# Reading a minibinder's interface with y4jC

The target was the uncharacterized protein y4jC from Sinorhizobium fredii: MIGPSRGLRIMVATQPVDFRRGMNGLVALVGSALLADPYCGDIFVFRAKRCDRLRCIYWDGSGMILSTKWLESGKFIFPPVKDGALHMSPEEFSLLVAGLDWTRVKRKPVKRPTKVA

The starting design was a 69-residue minibinder: NPRVSETIDFVLKGERYTMDAIRYKDDGNTVYDIIVTRHADGKKTRFEVVSSFYASIRAALQEVLILFQ

The two are predicted to dock like this:
């Protein structure tokens, strides 16, 4: 487990953001655009207009951390712009950040205790 | 404002990598400008990690691993 594990909520902003915004600008967008608390420990994900860049910002308990990944080849598959913000599972997030198709994540079967007949 | 080169090797899912980073301060933040190279084929992936307080190279690696998955 890497980084804080507080609730494992991952929120993806669907509107592209000008990445010339620094850390403080993105903190403000979490509040104003996502209507969320930037200090809650959730991971907030932003996209650029170009699909080759992704940024994450979160409060780790001691400070704010802003991380950026560039894809050398391929593009991130971002959610449609019309949806505002989207909650992602850790499995979907892993595919997103790898530049892979996260929309095909399979549902896990529900397992129930089996009684002897 | 000195720029300090730092390097760490790591293993992820059976693959070997080298993280090369340049660390500096920018407006009170610690900044890591990072290249991760996969040993098997030399593929490079670029990251940047910005922290509002001092972060070690091991802390920067933890952030890279969040995004590397």
């Amino acid at each position: 487990m890497i980084g804080p594990s507080r609730g494992l909520r991952i929120m993806v902003a669907t509107q592209p953001v000008d990445f010339r915004r620094g850390m403080n600008g993105l903190v403000a967008l979490v509040g104003s655009a996502l209507l969320a608390d930037p200090y809650c420990g959730d991971i907030f994900v932003f996209r650029a207009k170009r699909c080759d860049r992704l940024r994450c910002i979160y409060w780790d308990g001691s400070g704010m951390i802003l991380s950026t990944k560039w894809l050398e080849s391929g593009k991130f598959i971002f959610p449609p712009v019309k949806d505002g913000a989207l909650h992602m599972s850790p499995e979907e997030f892993s595919l997103l950040v790898a530049g892979l198709d996260w929309t095909r994540v399979k549902r896990k079967p529900v397992k129930r205790p089996t009684k002897v007949a | 404002n000195p720029r300090v080169s730092e390097t760490i090797d790591f293993v992820l899912k059976g693959e070997r990598y080298t993280m090369d980073a340049i660390r500096y301060k920018d407006d009170g933040n610690t900044v890591y400008d990072i290249i991760v190279t996969r040993h098997a084929d030399g593929k490079k992936t670029r990251f940047e990690v910005v922290s509002s307080f001092y972060a070690s190279i091991r802390a920067a690696l933890q952030e890279v691993l969040i995004l590397f998955q």

The site centred on a target strand running from Met64 to Trp70, which paired with the binder's fourth strand through backbone hydrogen bonds. The following binder loop met target Asp60, Ser62 and Gly63, while the binder's helix and tail reached target Tyr58 and Ser94.

Every structure and binding effect here was computed by a model, and none was measured. At each step, a script applied several mutations to the best binder so far, called the reference.

## The paired strand and its flanks

Step 1 changed valine 49 to histidine, serine 52 to threonine, phenylalanine 53 to arginine and leucine 67 to phenylalanine. On the target, the valine had grazed the strand, the serine had hydrogen-bonded to Met64, the phenylalanine had covered the Asp60 loop, and the leucine had met Ser67 and Lys69. The variant showed a large loss in predicted affinity. It could not be placed reliably, leaving the cause unclear.

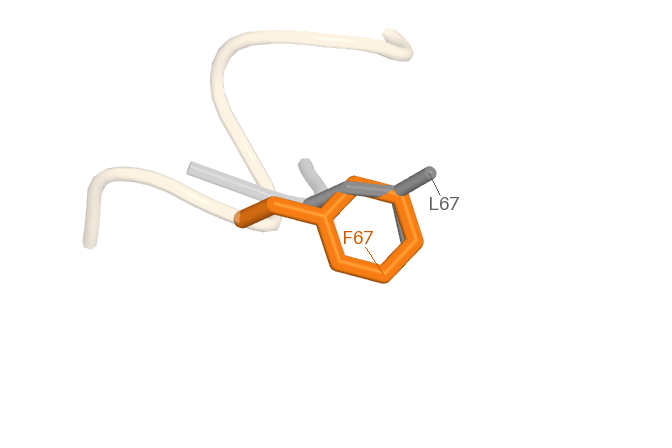
Leucine 67 (gray) to phenylalanine (orange), with the old binder overlaid on the new pose and no target residue (otherwise blue) near enough to draw. Here and below, any dashes link polar atoms that lie close in one sampled model; the text goes by what most predictions agree on, which may be fewer bonds.

Step 2 changed glutamate 48 to leucine, valine 50 to phenylalanine, phenylalanine 53 to serine and glutamine 69 to tyrosine. The glutamate had formed a salt bridge with target Arg55, and the others had touched the target's Met23, Asp60 loop and Ser94, respectively. Once these mutations were made, the predicted interaction was badly undermined. Strand pairing survived, but the salt bridge, the contacts with target Met23 and Ser94, and some helix packing disappeared, suggesting that pairing alone was insufficient.

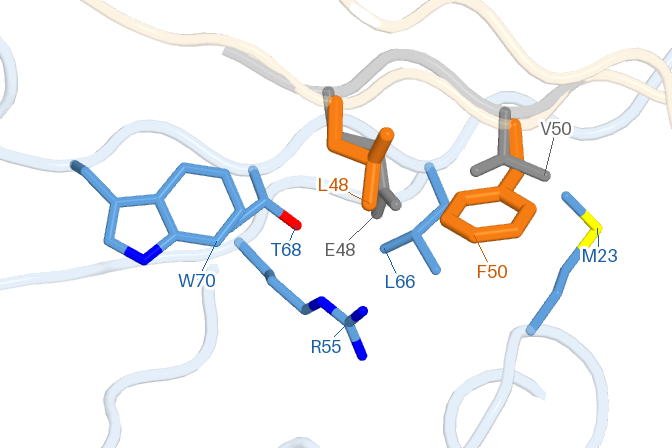
Glutamate 48 to leucine and valine 50 to phenylalanine, near target Met23, Arg55, Leu66 and Trp70.

Step 3 changed glutamate 48, the partner of target Arg55, to lysine, isoleucine 66 to alanine and phenylalanine 68 to glutamine. The isoleucine had brushed target Tyr58, Phe93 and Val97, and the phenylalanine target Lys69. Against the reference, predicted binding was far weaker. No dependable pose emerged, though charge reversal and lost hydrophobic bulk were both plausible causes.

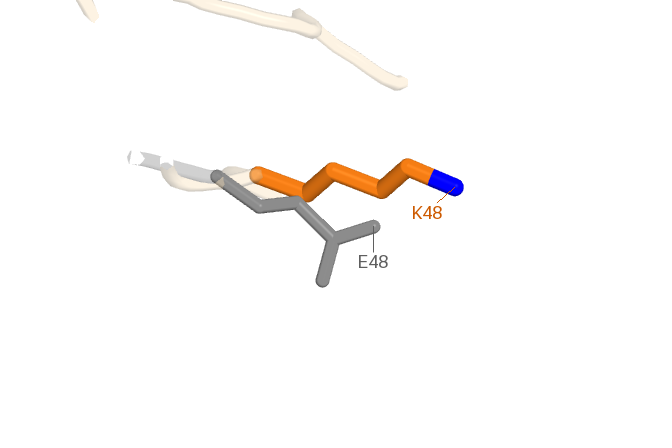
Glutamate 48 to lysine, with the old binder overlaid on the new pose and no target residue in range.

Step 4 changed valine 50 to phenylalanine, phenylalanine 68 to glutamate and glutamine 69 to histidine, at positions adjoining target Met23, Lys69 and Ser94, respectively. Grafting these onto the reference greatly loosened its modelled grip. The pose was uncertain, but a ring may have fitted poorly where the compact valine had sat.

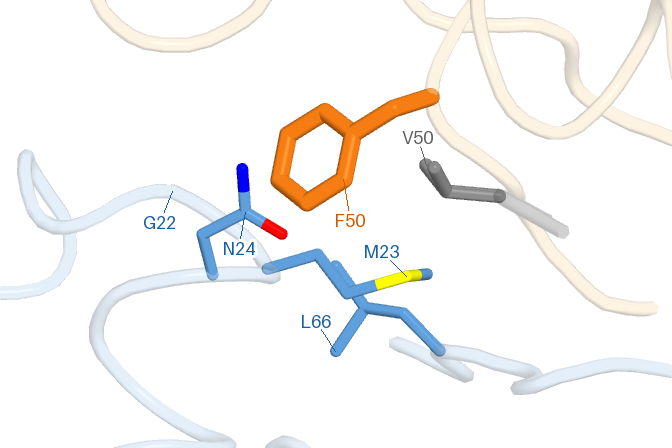
Valine 50 to phenylalanine, beside target Gly22, Met23, Asn24 and Leu66.

## The strand and the helix

Step 5 changed valine 50 to glutamate, glutamine 62 to valine, glutamate 63 to leucine and leucine 65 to methionine. The valine had packed against target Met23, the glutamate had hydrogen-bonded to target Tyr58, and the leucine had touched target Ile2; the glutamine had no regular partner. The result was a loss in predicted affinity. The binder shifted, with its Glu50 pairing with target Arg104 and its Val62 and Leu63 meeting target Leu95. Swapping polar and oily groups probably made the original site less suitable.

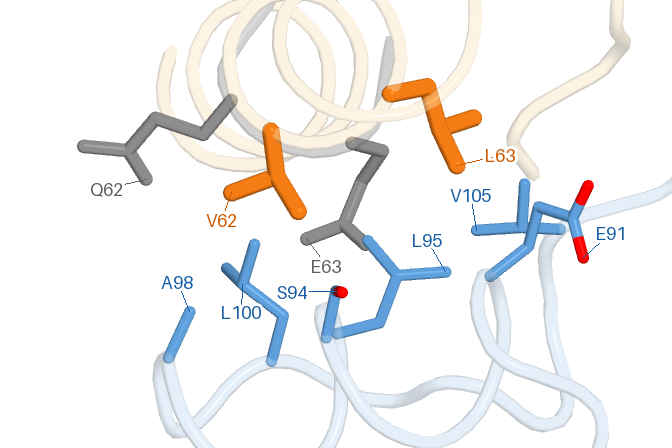
Glutamate 63 to leucine and glutamine 62 to valine, near target Glu91, Ser94 and Leu95, with the old binder overlaid on the new pose.

Step 6 changed threonine 45 to glutamate, valine 49 to arginine and valine 50 to tyrosine. These strand residues had, in turn, leaned on target Lys69, skimmed the target strand and met target Met23. With these substitutions, the computed interaction was severely weakened. The model found no trustworthy arrangement, perhaps because three beta-branched residues, which favor strands, had gone at once.

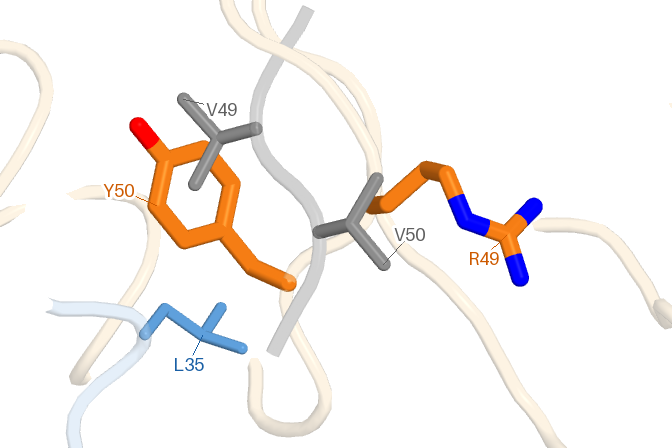
Valine 50 to tyrosine and valine 49 to arginine, with target Leu35 and the old binder overlaid on the new pose.

Step 7 changed glutamate 48 to glutamine, serine 56 to asparagine and glutamate 63 to histidine. The first glutamate had paired with target Arg55 and the second had contacted target Tyr58 and Ile65, while the serine had no lasting contact. Predicted binding was stronger, and this variant replaced the starting design as the reference. Binder His63 kept its predecessor's partners and added a hydrogen bond to target Asp60. Removing a negative charge near that aspartate may have outweighed the lost salt bridge, although no mutation was tested alone.

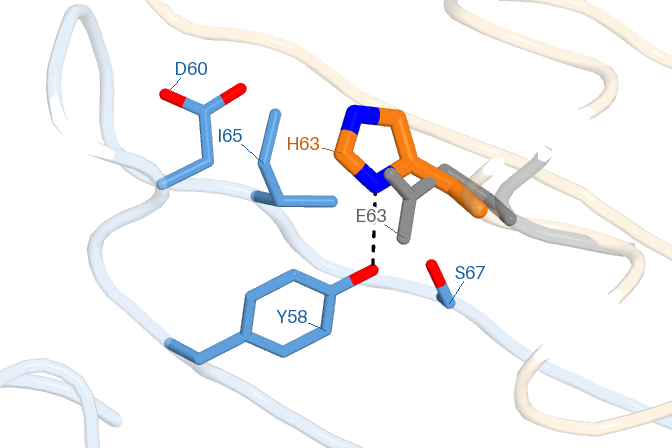
Glutamate 63 to histidine, among target Tyr58, Asp60, Ile65 and Ser67.

Step 8 changed valine 50 to leucine, isoleucine 66 to tyrosine, phenylalanine 68 to glutamate and glutamine 69 to leucine. Their respective target contacts had been Met23, Tyr58 with Phe93, Lys69 (faintly), and Ser94 with Val97. Adding these mutations sharply loosened the predicted grip. With no credible pose, the contacts offered no explanation.

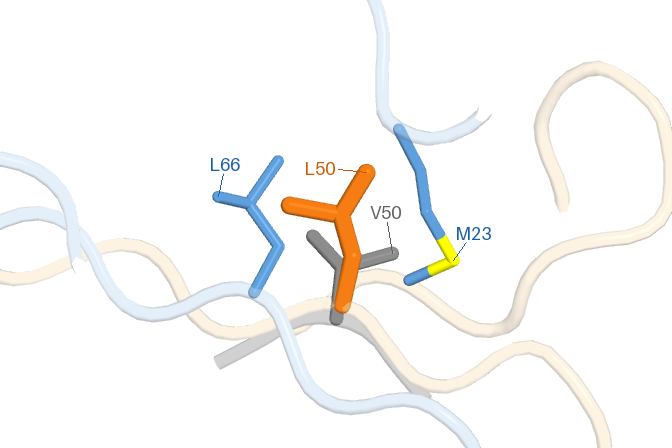
Valine 50 to leucine, beside target Met23 and Leu66.

## Along the strand, from target Trp70 to Ile65

Step 9 changed asparagine 29 to leucine, glutamine 48 to glutamate and serine 51 to valine. The glutamine had rested on target Trp70, and both others had grazed target Met23. Predicted affinity was essentially unchanged, so the reference stayed. The salt bridge returned, and binder Leu29 and Val51 packed against target Met23 and Ile65, respectively. Binder His63 lost its hydrogen bond to target Asp60, possibly offsetting those gains.

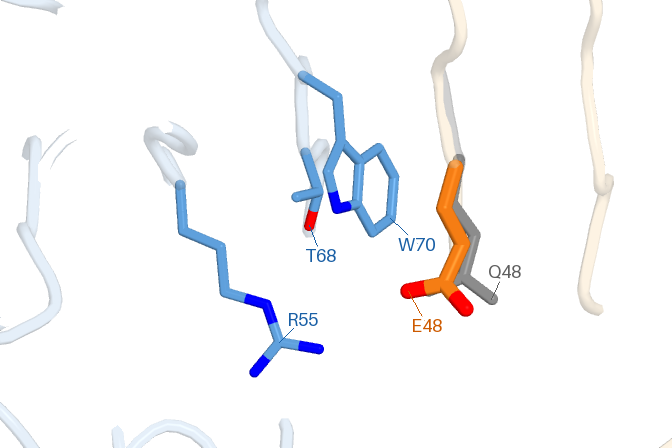
Glutamine 48 to glutamate, with target Arg55, Thr68 and Trp70.

Step 10 changed arginine 46 to serine, phenylalanine 47 to serine, glutamine 48 to threonine and serine 52 to methionine. The first three had lined target Thr68 to Trp70, and the last had bonded to target Met64. After these changes, the modelled interaction was far weaker. No pose was convincing; the shorter side chains at 46 to 48 may have covered too little of the target strand.

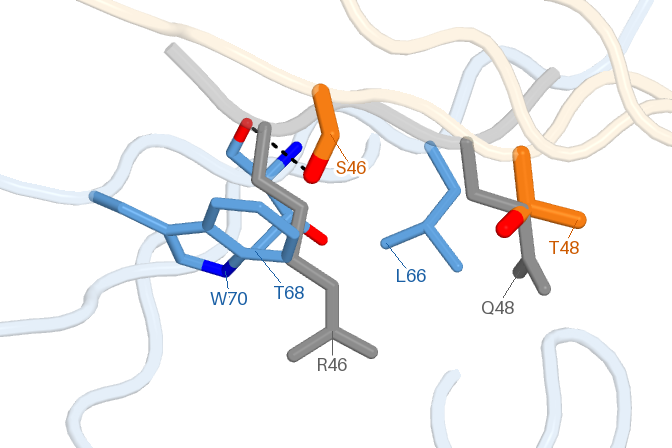
Arginine 46 to serine and glutamine 48 to threonine, near target Leu66, Thr68 and Trp70, with the old binder overlaid on the new pose.

Step 11 changed serine 5 to proline, glutamine 48 to arginine and phenylalanine 68 to leucine. The serine had lacked a stable contact, the glutamine had met target Thr68 and Trp70, and the phenylalanine had brushed target Lys69. Predicted binding was slightly stronger than before, making this the new reference. Those contacts persisted and binder Ile66 gained packing against target Ile43, which may have helped but could not be traced to one mutation.

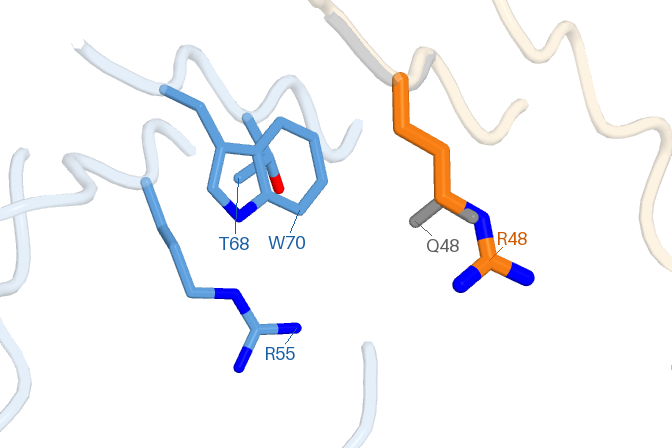
Glutamine 48 to arginine, with target Arg55, Thr68 and Trp70.

Step 12 changed aspartate 9 to asparagine, aspartate 26 to glutamate and serine 51 to isoleucine. Only the serine had touched the target, lightly, at Met23, Met64 and Ile65. Grafting these on left the predicted grip about the same, and they were not kept. Binder Ile51 settled against target Ile65, perhaps balanced by the lost contact with target Ile43 and by binder Arg48 approaching the like-charged target Arg55.

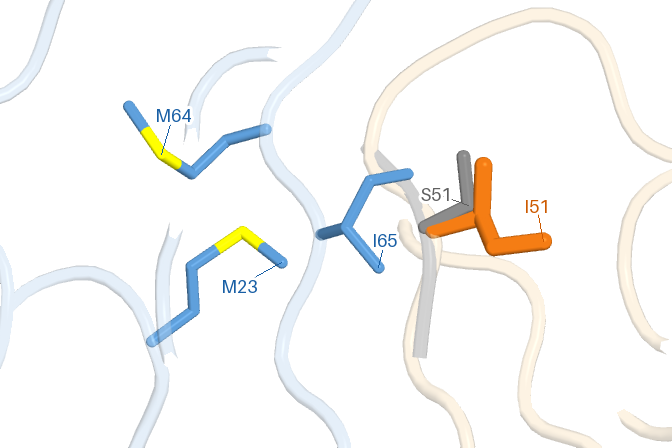
Serine 51 to isoleucine, beside target Met23, Met64 and Ile65.

Step 13 changed arginine 46 to tyrosine, valine 49 to methionine and glutamine 69 to alanine. The arginine had lain against target Trp70, the valine had skimmed the target strand, and the glutamine had met target Ser94 and Val97. The variant suffered a large loss in computed affinity. Binder Tyr46 still contacted target Trp70, but binder Ala69 now met target Ala98, and binder His63 let go of target Tyr58. A poorly seated helix was one possible cause.

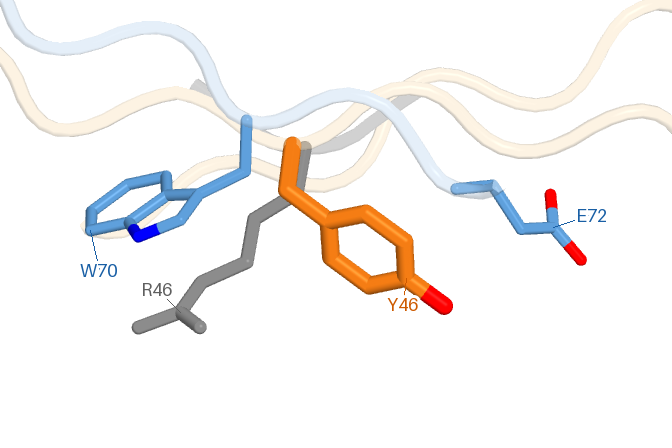
Arginine 46 to tyrosine, near target Trp70 and Glu72.

## Where the strand meets the loop

Step 14 changed arginine 48 to glutamate, serine 51 to isoleucine, serine 52 to threonine and phenylalanine 53 to arginine. Their target contacts had included Trp70, Ile65 (lightly), Met64 and Ser62, respectively. The predicted interaction was preserved at about the same level, and the reference stood. Salt bridges formed with target Arg55 and Asp60 while the binder's tail left target Ser94 and Val97. Exposed charge pairs often gain little because water competes for them, which may have applied here.

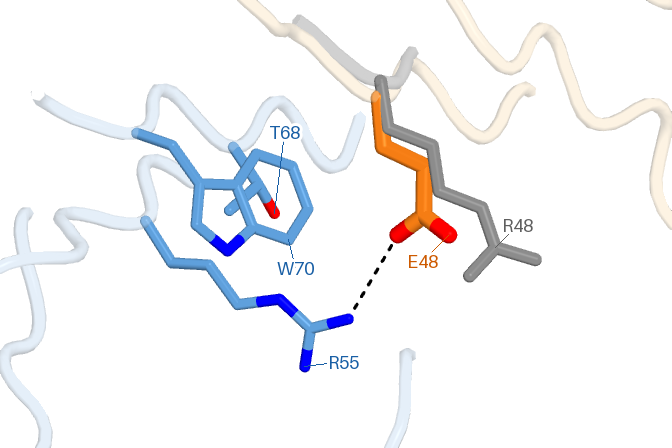
Arginine 48 to glutamate, with target Arg55, Thr68 and Trp70.

Step 15 changed arginine 48 to glutamine, serine 51 to isoleucine, phenylalanine 53 to tyrosine and glutamine 62 to arginine. The first three had adjoined target Trp70, Ile65 and Ser62, while the glutamine had no consistent partner. Compared with the reference, predicted binding was slightly stronger, and the mutations were kept. Binder Tyr53 hydrogen-bonded to target Asp60 and covered its loop, and binder Ile51 packed against target Ile65. That isoleucine had also appeared in two neutral steps, so the tyrosine's hydroxyl was a plausible, though unproven, contributor.

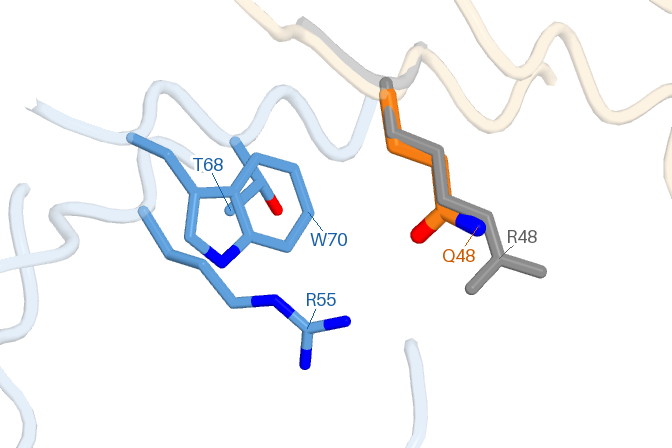
Arginine 48 to glutamine, with target Arg55, Thr68 and Trp70.

## The whole interface

The step 15 design was the best overall, with predicted binding far better than at the start: NPRVPETIDFVLKGERYTMDAIRYKDDGNTVYDIIVTRHADGKKTRFQVVISYYANIRAALRHVLILLQ

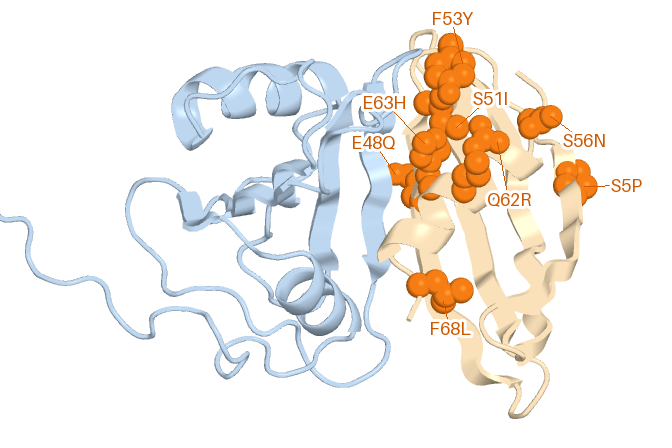
The final complex, with the target pale blue, the binder pale orange and side chains that differ from the start as orange spheres.

The predictions favored a binder strand paired with the target through the backbones of positions 46, 48, 50 and 52. They preferred compact valines at 49 and 50, since every variant replacing either fared worse, though always alongside other mutations. Position 48 accepted glutamate, glutamine or arginine, suggesting that a long side chain against target Trp70 mattered more than a salt bridge.

Around target Tyr58 and Asp60, the favored designs offered rings able to donate hydrogen bonds: histidine at binder position 63 and, more tentatively, tyrosine at 53. Isoleucine at 51 fitted against target Ile65 without a clear benefit of its own. The best designs also retained binder Arg46 and Phe47 along the strand, hydrophobic Ile66 and Leu67 on the helix, and polar Gln69 beside target Ser94. With the caution that mutations always came in groups, the predictions argued against bulky or charged residues at binder positions 49 and 50, polar ones at 68, and shortening the side chains from 46 to 48.